Shaping a minibinder against a Chlamydiota SH2 domain

This site poses a problem of mixed chemistry: oily and aromatic side chains, which favor burial, lie among charged ones, which need water or a polar partner. A binder has to accommodate both. The target is an SH2 domain-containing protein from a Chlamydiota bacterium, and the binder has 63 residues and three helices. Every structure and every change in binding here comes from computation, not measurement.

Target sequence: MATFLNFSRAQEDNLKCVDFDVNAALRKNAWCPNLDPCKAEELLYSKPVYTYLLRPNMIGRGFSISFVHPNGTIHHDNFTLIDPRYGIWHNGNGSHVGKLEKVLCDMMECTPFDLKPLK

Starting binder: DLEEFLRELVELMKGGNRKERKRLLKDLEDILKDLGVDKKTREKIMARMREVVKRLDEEARRQ

Modelled complex:
């Protein structure tokens, strides 16, 4: 996209530009601050398939998910918030971009009805 | 700021392979719908982004 001038600004005024609140999105999705992967596995032990939590990324910037995989083991994956104004997220391993629920489902290879945020 | 998002998406596409670029294109169309971008504008953006992906795919094939 070589030129975005005026197009972008006029379009943005008409978009569903809701006040996106990253902290609210995280809390709704089992956000666990200061949690490492070992502790995440302890919390998810013997939970149903697709039970998940979100936590800080230990190695880089961004976030991680830990979840119960259908094969019975706990899986981890990373994701980032790439547009905080629109609430657009990205998972690099699968090259998925979108709203949080969509990216979570892509990472876990499930549907929105399968999601079980840890309570 | 949509323009800024599209530039960031291009950078992600540059770092990926052909399959990943195709995936990001599909996701982009869904994002534009969710944001309420009208159909005519979505088609223009998608046409331009497909051109970008085609060039990236061609560049990768030469290397």
């Amino acid at each position: 996209m070589a030129t975005f001038l005026n197009f972008s600004r006029a379009q943005e005024d008409n978009l569903k530009c809701v006040d996106f609140d990253v902290n609210a999105a995280l809390r709704k999705n089992a956000w666990c601050p200061n949690l490492d992967p070992c502790k995440a596995e302890e919390l998810l032990y013997s939970k149903p398939v697709y039970t998940y939590l979100l936590r800080p990324n230990m190695i880089g910037r961004g976030f991680s998910i830990s979840f119960v995989h259908p094969n019975g083991t706990i899986h981890h994956d990373n994701f980032t918030l790439i547009d905080p104004r629109y609430g657009i997220w990205h998972n690099g391993n699968g090259s998925h971009v979108g709203k949080l629920e969509k990216v979570l489902c892509d990472m876990m290879e499930c549907t929105p009805f399968d999601l079980k945020p840890l309570k | 700021d949509l323009e800024e998002f599209l530039r960031e998406l291009v950078e992600l596409m540059k770092g990926g392979n052909r399959k990943e670029r195709k995936r990001l294109l599909k996701d982009l169309e869904d994002i534009l719908k969710d944001l309420g971008v009208d159909k005519k504008t979505r088609e223009k953006i998608m046409a331009r982004m497909r051109e970008v992906v085609k060039r990236l795919d061609e560049e990768a094939r030469r290397q």

Each mutant is made from the best design so far and compared with it. Replacements are always in the binder, and are carried forward only where stated.

Problem: What does R23→H do in helix 2?

Solution: The predicted effect is neutral. Arginine rests against target H96; histidine keeps that contact and adds a hydrogen bond to target S95. Binder E20 loses its own bond to S95, so the exchange may simply even out.

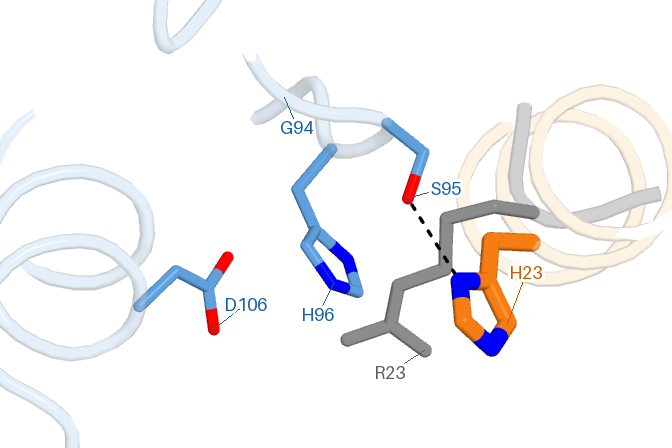
R23→H near target S95 and H96, with the old side chain gray, the new one orange and target residues blue. Only one of the repeated predictions is pictured each time, with dashes for its possible hydrogen bonds; only those that persist from model to model count as bonds in the text.

Problem: How does L35→R fare at the end of helix 2?

Solution: Its predicted effect is negative. Leucine lies against target Y86 and forms a backbone-to-backbone hydrogen bond with target K16. The mutant cannot be placed reliably, but a long, charged side chain plausibly suits this spot poorly.

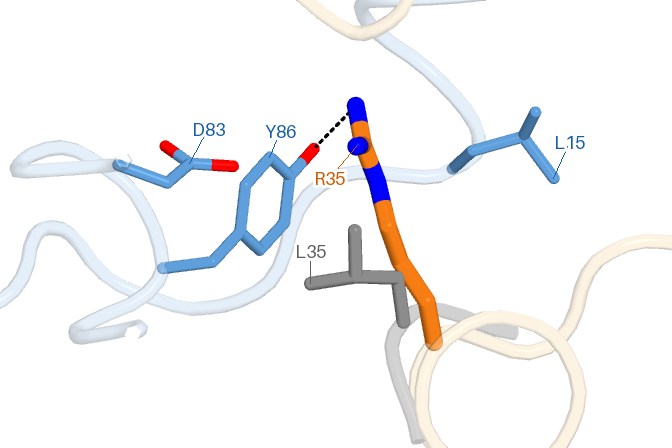
L35→R near target L15, D83 and Y86.

Problem: What follows from D1→S at the N-terminus?

Solution: The predicted effect is positive, and S1 is carried forward. Aspartate sits close to the like charge of target E12, whereas neutral serine only grazes target E12, D83 and Y86. Relief of repulsion is the likely reason, although binder E3 now comes near E12.

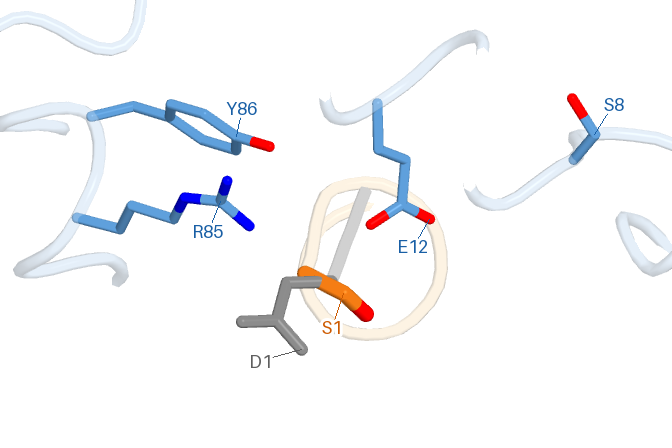
D1→S near target E12, R85 and Y86.

Problem: What happens with L35→M?

Solution: This mutant has a negative predicted effect. Methionine still meets target Y86, but the backbone bond to target K16 disappears, and binder F5 loses contact with target D83 and V97. Being hydrophobic is apparently not enough here.

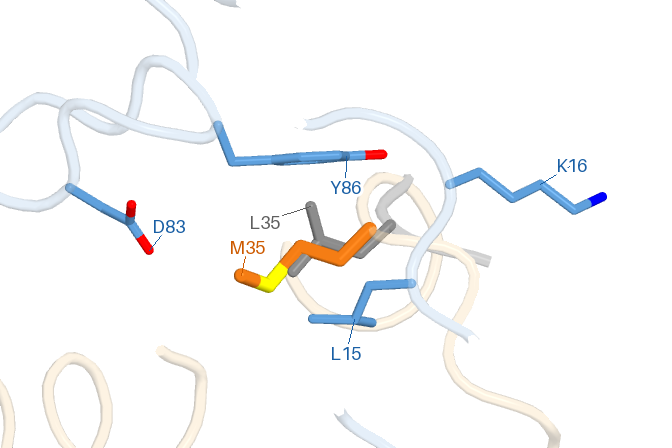
L35→M near target K16, D83 and Y86.

Problem: What is the result of L9→A/G36→L/R48→P, in helix 1, a loop and helix 3?

Solution: The predicted effect is strongly negative, and no dependable binding arrangement emerges. Originally L9 brushes target V97, G36 brushes target K16, and R48 rests on target F4. Lost hydrophobic bulk, a stiffer loop or proline inside a helix could each be responsible.

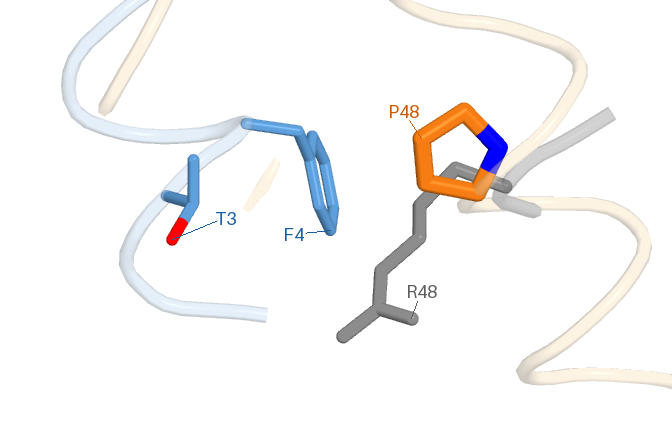
R48→P near target T3 and F4.

Problem: What does L9→N do alone?

Solution: The effect is predicted to be strongly negative. Leucine makes only glancing contact with target V97, yet with asparagine the complex has no trustworthy model. L9 may support the binder's own core, where a polar amide would be costly to bury.

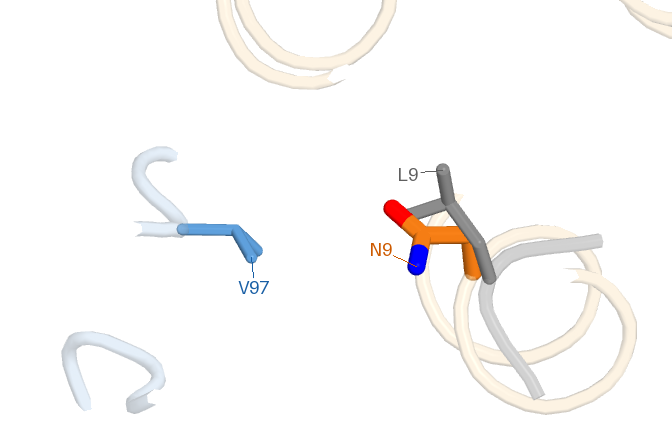
L9→N near target V97.

Problem: How does S1→T/L2→F/E8→Y fare near the N-terminus?

Solution: A strongly negative effect is predicted. Threonine gives up serine's light touch on target Y86. Phenylalanine keeps leucine's contacts with target F7 and L15 but loses E12, while tyrosine newly reaches target I82. Binder F5 slips off target D83 and V97. The larger side chains may disturb how helix 1 sits, but none can be singled out.

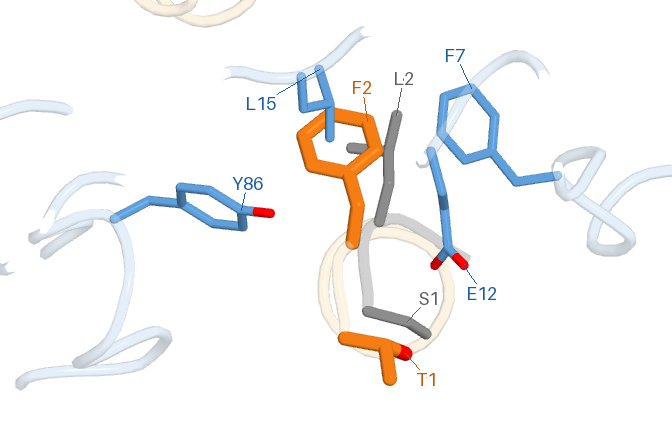
S1→T and L2→F near target F7, E12, L15 and Y86.

Problem: What comes of L6→I/L24→F/D34→N in helices 1 and 2?

Solution: Here the predicted effect is strongly negative, with no reliable placement. Beforehand, L6 has no stable target contact, L24 lies on target S95 and V97, and D34 skims target K16 and K99. Crowding by phenylalanine is one possibility, but the replacements cannot be separated.

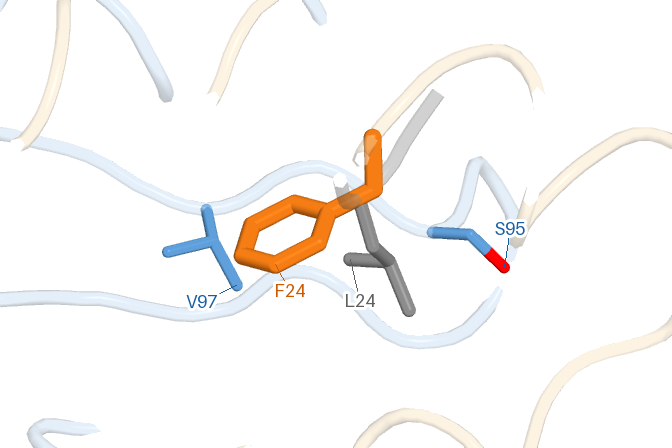
L24→F, overlaid on the earlier design's pose, near target S95 and V97.

Problem: What does F5→L do in helix 1?

Solution: Its predicted effect is positive, and L5 joins the best design so far. Phenylalanine touches target I82, D83, I88 and V97. Leucine retains D83 and I88, while binder E8 and L9 take up I82 and V97. The smaller side chain seems to let its neighbors settle onto the surface.

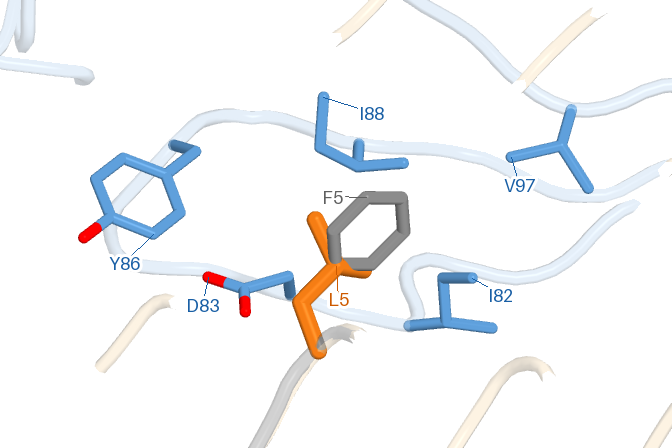
F5→L near target I82, D83, I88 and V97.

Problem: How does L35→Y fare?

Solution: The predicted effect is strongly negative. Tyrosine keeps leucine's contacts with target K16 and Y86, adds a hydrogen bond to the Y86 backbone, and reaches target L15, V18, I88 and K99. These gains do not explain the result. The ring may be too bulky, and binder R23 does lose contact with target S95.

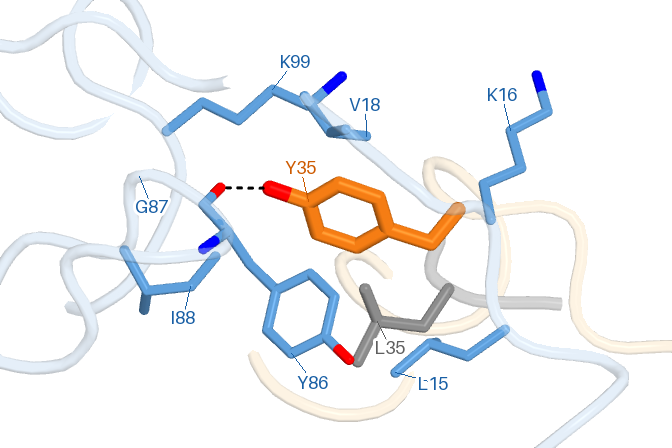
L35→Y near target L15, K16, V18, Y86, I88 and K99.

Problem: What follows from E3→Q in helix 1?

Solution: Essentially no change is predicted. Glutamate leans on target L5, while glutamine only grazes target T3, F4, L5 and E12. Neither the charge nor that contact appears essential.

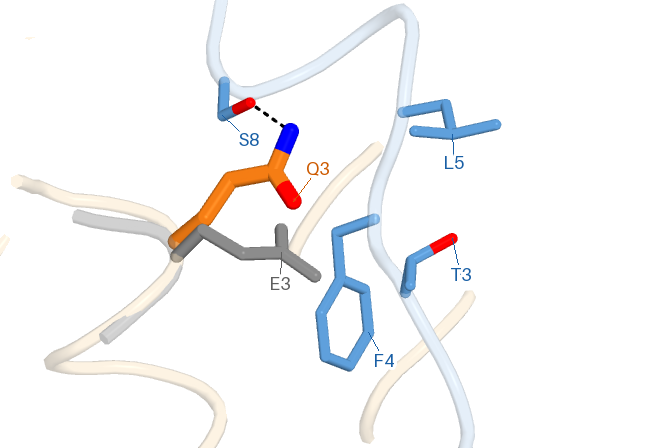
E3→Q near target T3, F4 and L5.

Problem: What happens with R7→M/I31→V/L35→I in helices 1 and 2?

Solution: The predicted effect is positive, and all three are carried forward. Position 7 has no stable target contact before or after. V31 stays on target I88 and V97 but releases G98, and I35 preserves the K16 backbone bond and Y86 contact. Binder D34 gains contact with target K99, while E20 loses its bond to target S95. Compact branched side chains may seat helix 2 better, though the credit belongs to the set.

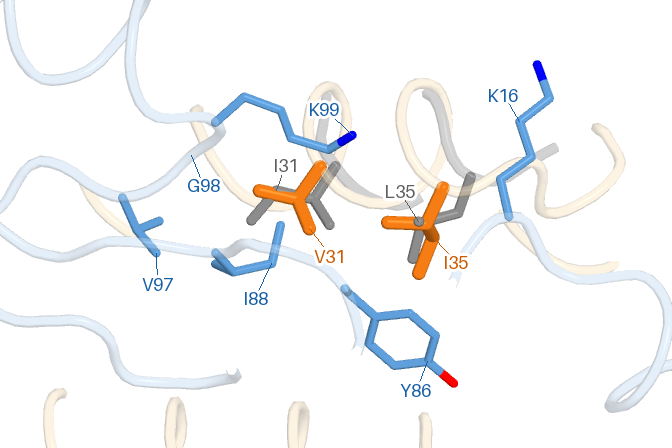
I31→V and L35→I near target K16, Y86, I88 and V97.

Problem: What does R48→Q do in helix 3?

Solution: The predicted effect is negligible. Glutamine rests on target F4 as arginine does, and also reaches target L5. A positive charge seems unnecessary here.

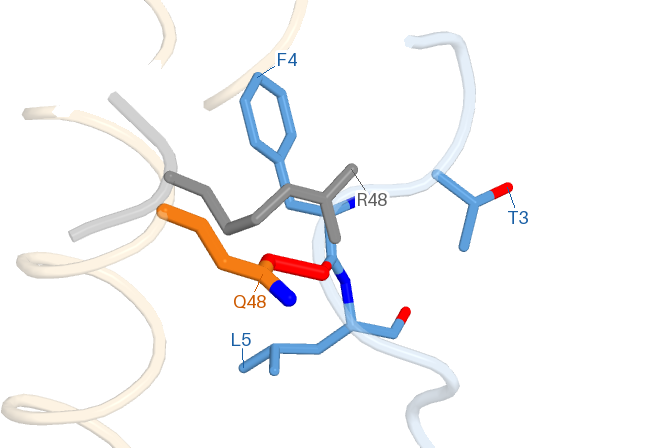
R48→Q near target F4 and L5.

Problem: How does E3→Q/L12→I/E20→Q fare across helices 1 and 2?

Solution: Predicted binding is about unchanged. Q3 turns a glancing contact into a hydrogen bond with the target's F4 backbone, I12 meets target H90 as leucine does, and Q20 adds a bond to target S95. Binder D34 loses target K99, which may offset any gain.

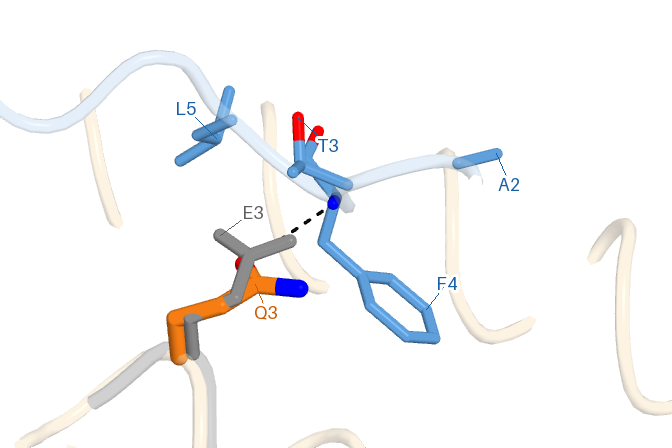
E3→Q near target T3, F4 and L5.

Problem: What does E20→Q do alone?

Solution: A neutral effect is predicted. Both side chains lie against target S95, and glutamine also hydrogen-bonds to it. That bond may be worth little more than the bonds to water it displaces.

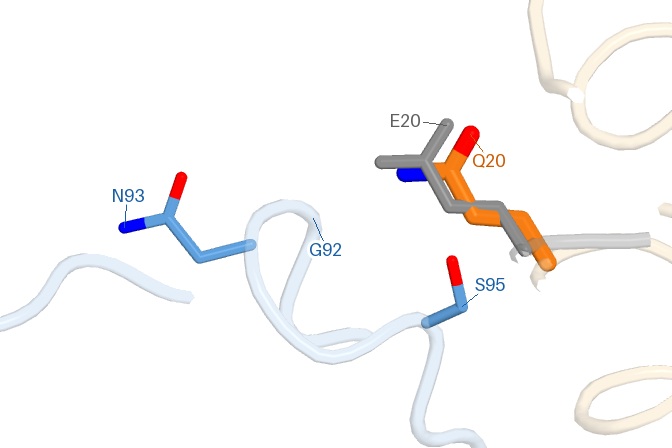
E20→Q near target G92, N93 and S95.

Problem: What comes of K44→Q in helix 3?

Solution: It makes no appreciable predicted difference. Neither side chain has a lasting contact with the target, which probably explains the tolerance.

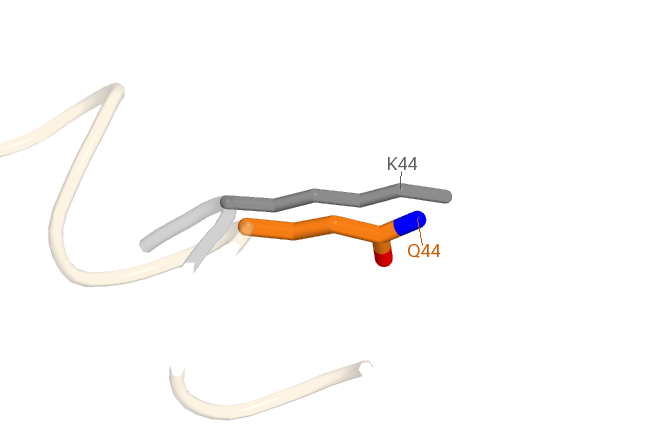
K44→Q, with no target residue close enough to be drawn.

Problem: What is the result of E20→Q/R48→Q/V52→I in helices 2 and 3?

Solution: The predicted effect is neutral. Q20 adds its bond to target S95, and Q48 trades packing on target F4 for a bond to its backbone and contact with target L5. I52 meets F4 as valine does, and binder M7 now touches it too. The extra contacts bring no evident benefit.

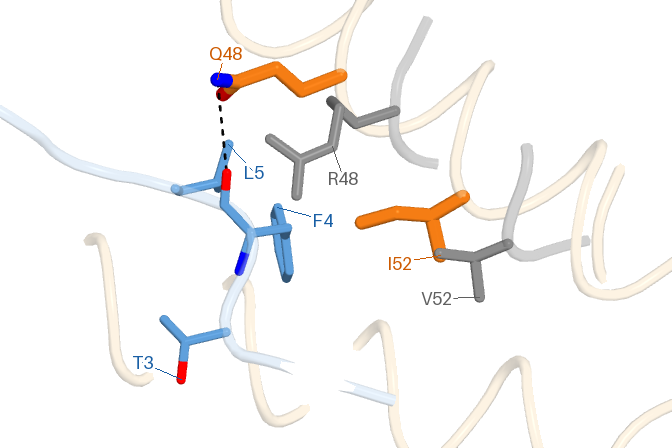
R48→Q and V52→I near target T3, F4 and L5.

Problem: What happens with L5→F/V31→I/I35→L, which restores the starting residues at these positions?

Solution: The predicted effect is strongly negative. F5 and L35 keep the contacts of the residues they replace, and I31 regains target G98. However, binder L9 loses target V97 and D34 loses target K99. This supports the value of L5, V31 and I35 as a group, perhaps because they let neighboring residues approach the target.

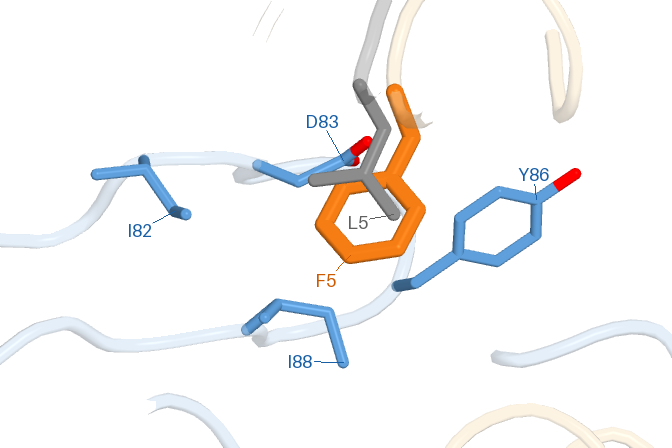
L5→F near target I82, D83, Y86 and I88.

The best design overall carries D1→S/F5→L/R7→M/I31→V/L35→I. It is predicted to bind far better than the start, and its interface is modelled with confidence.

Final binder: SLEELLMELVELMKGGNRKERKRLLKDLEDVLKDIGVDKKTREKIMARMREVVKRLDEEARRQ

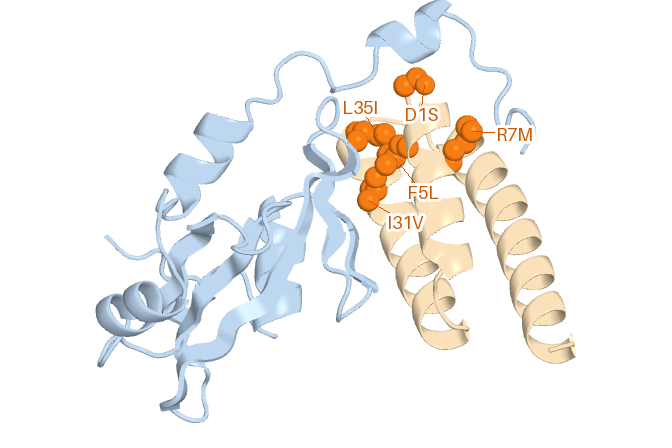
The final complex, with the target pale blue, the binder pale orange and side chains that differ from the start as orange spheres.

The predictions favor moderately sized aliphatic side chains over the target's I82, I88 and V97, supplied by binder L5, L9, L24 and V31. At binder position 35, they favor isoleucine or leucine, lying on target Y86 while the backbone bonds to target K16. In the final model, binder L2 covers target F7 and L15, L12 meets target H90, and L6, V10, R48, M49 and V52 gather around target F4. Binder D27 provides a hydrogen bond to the target's V97 backbone and a salt bridge to target K102, though it is never varied.

At binder position 1, small neutral serine is favored over an acid beside target E12. Positions 3, 20, 23, 44 and 48 tolerate the polar replacements tried, and added hydrogen bonds there bring no predicted gain. The predictions argue against phenylalanine at 5, asparagine at 9, and arginine, methionine or tyrosine at 35. Overall, they favor a compact hydrophobic fit over simply making more contacts.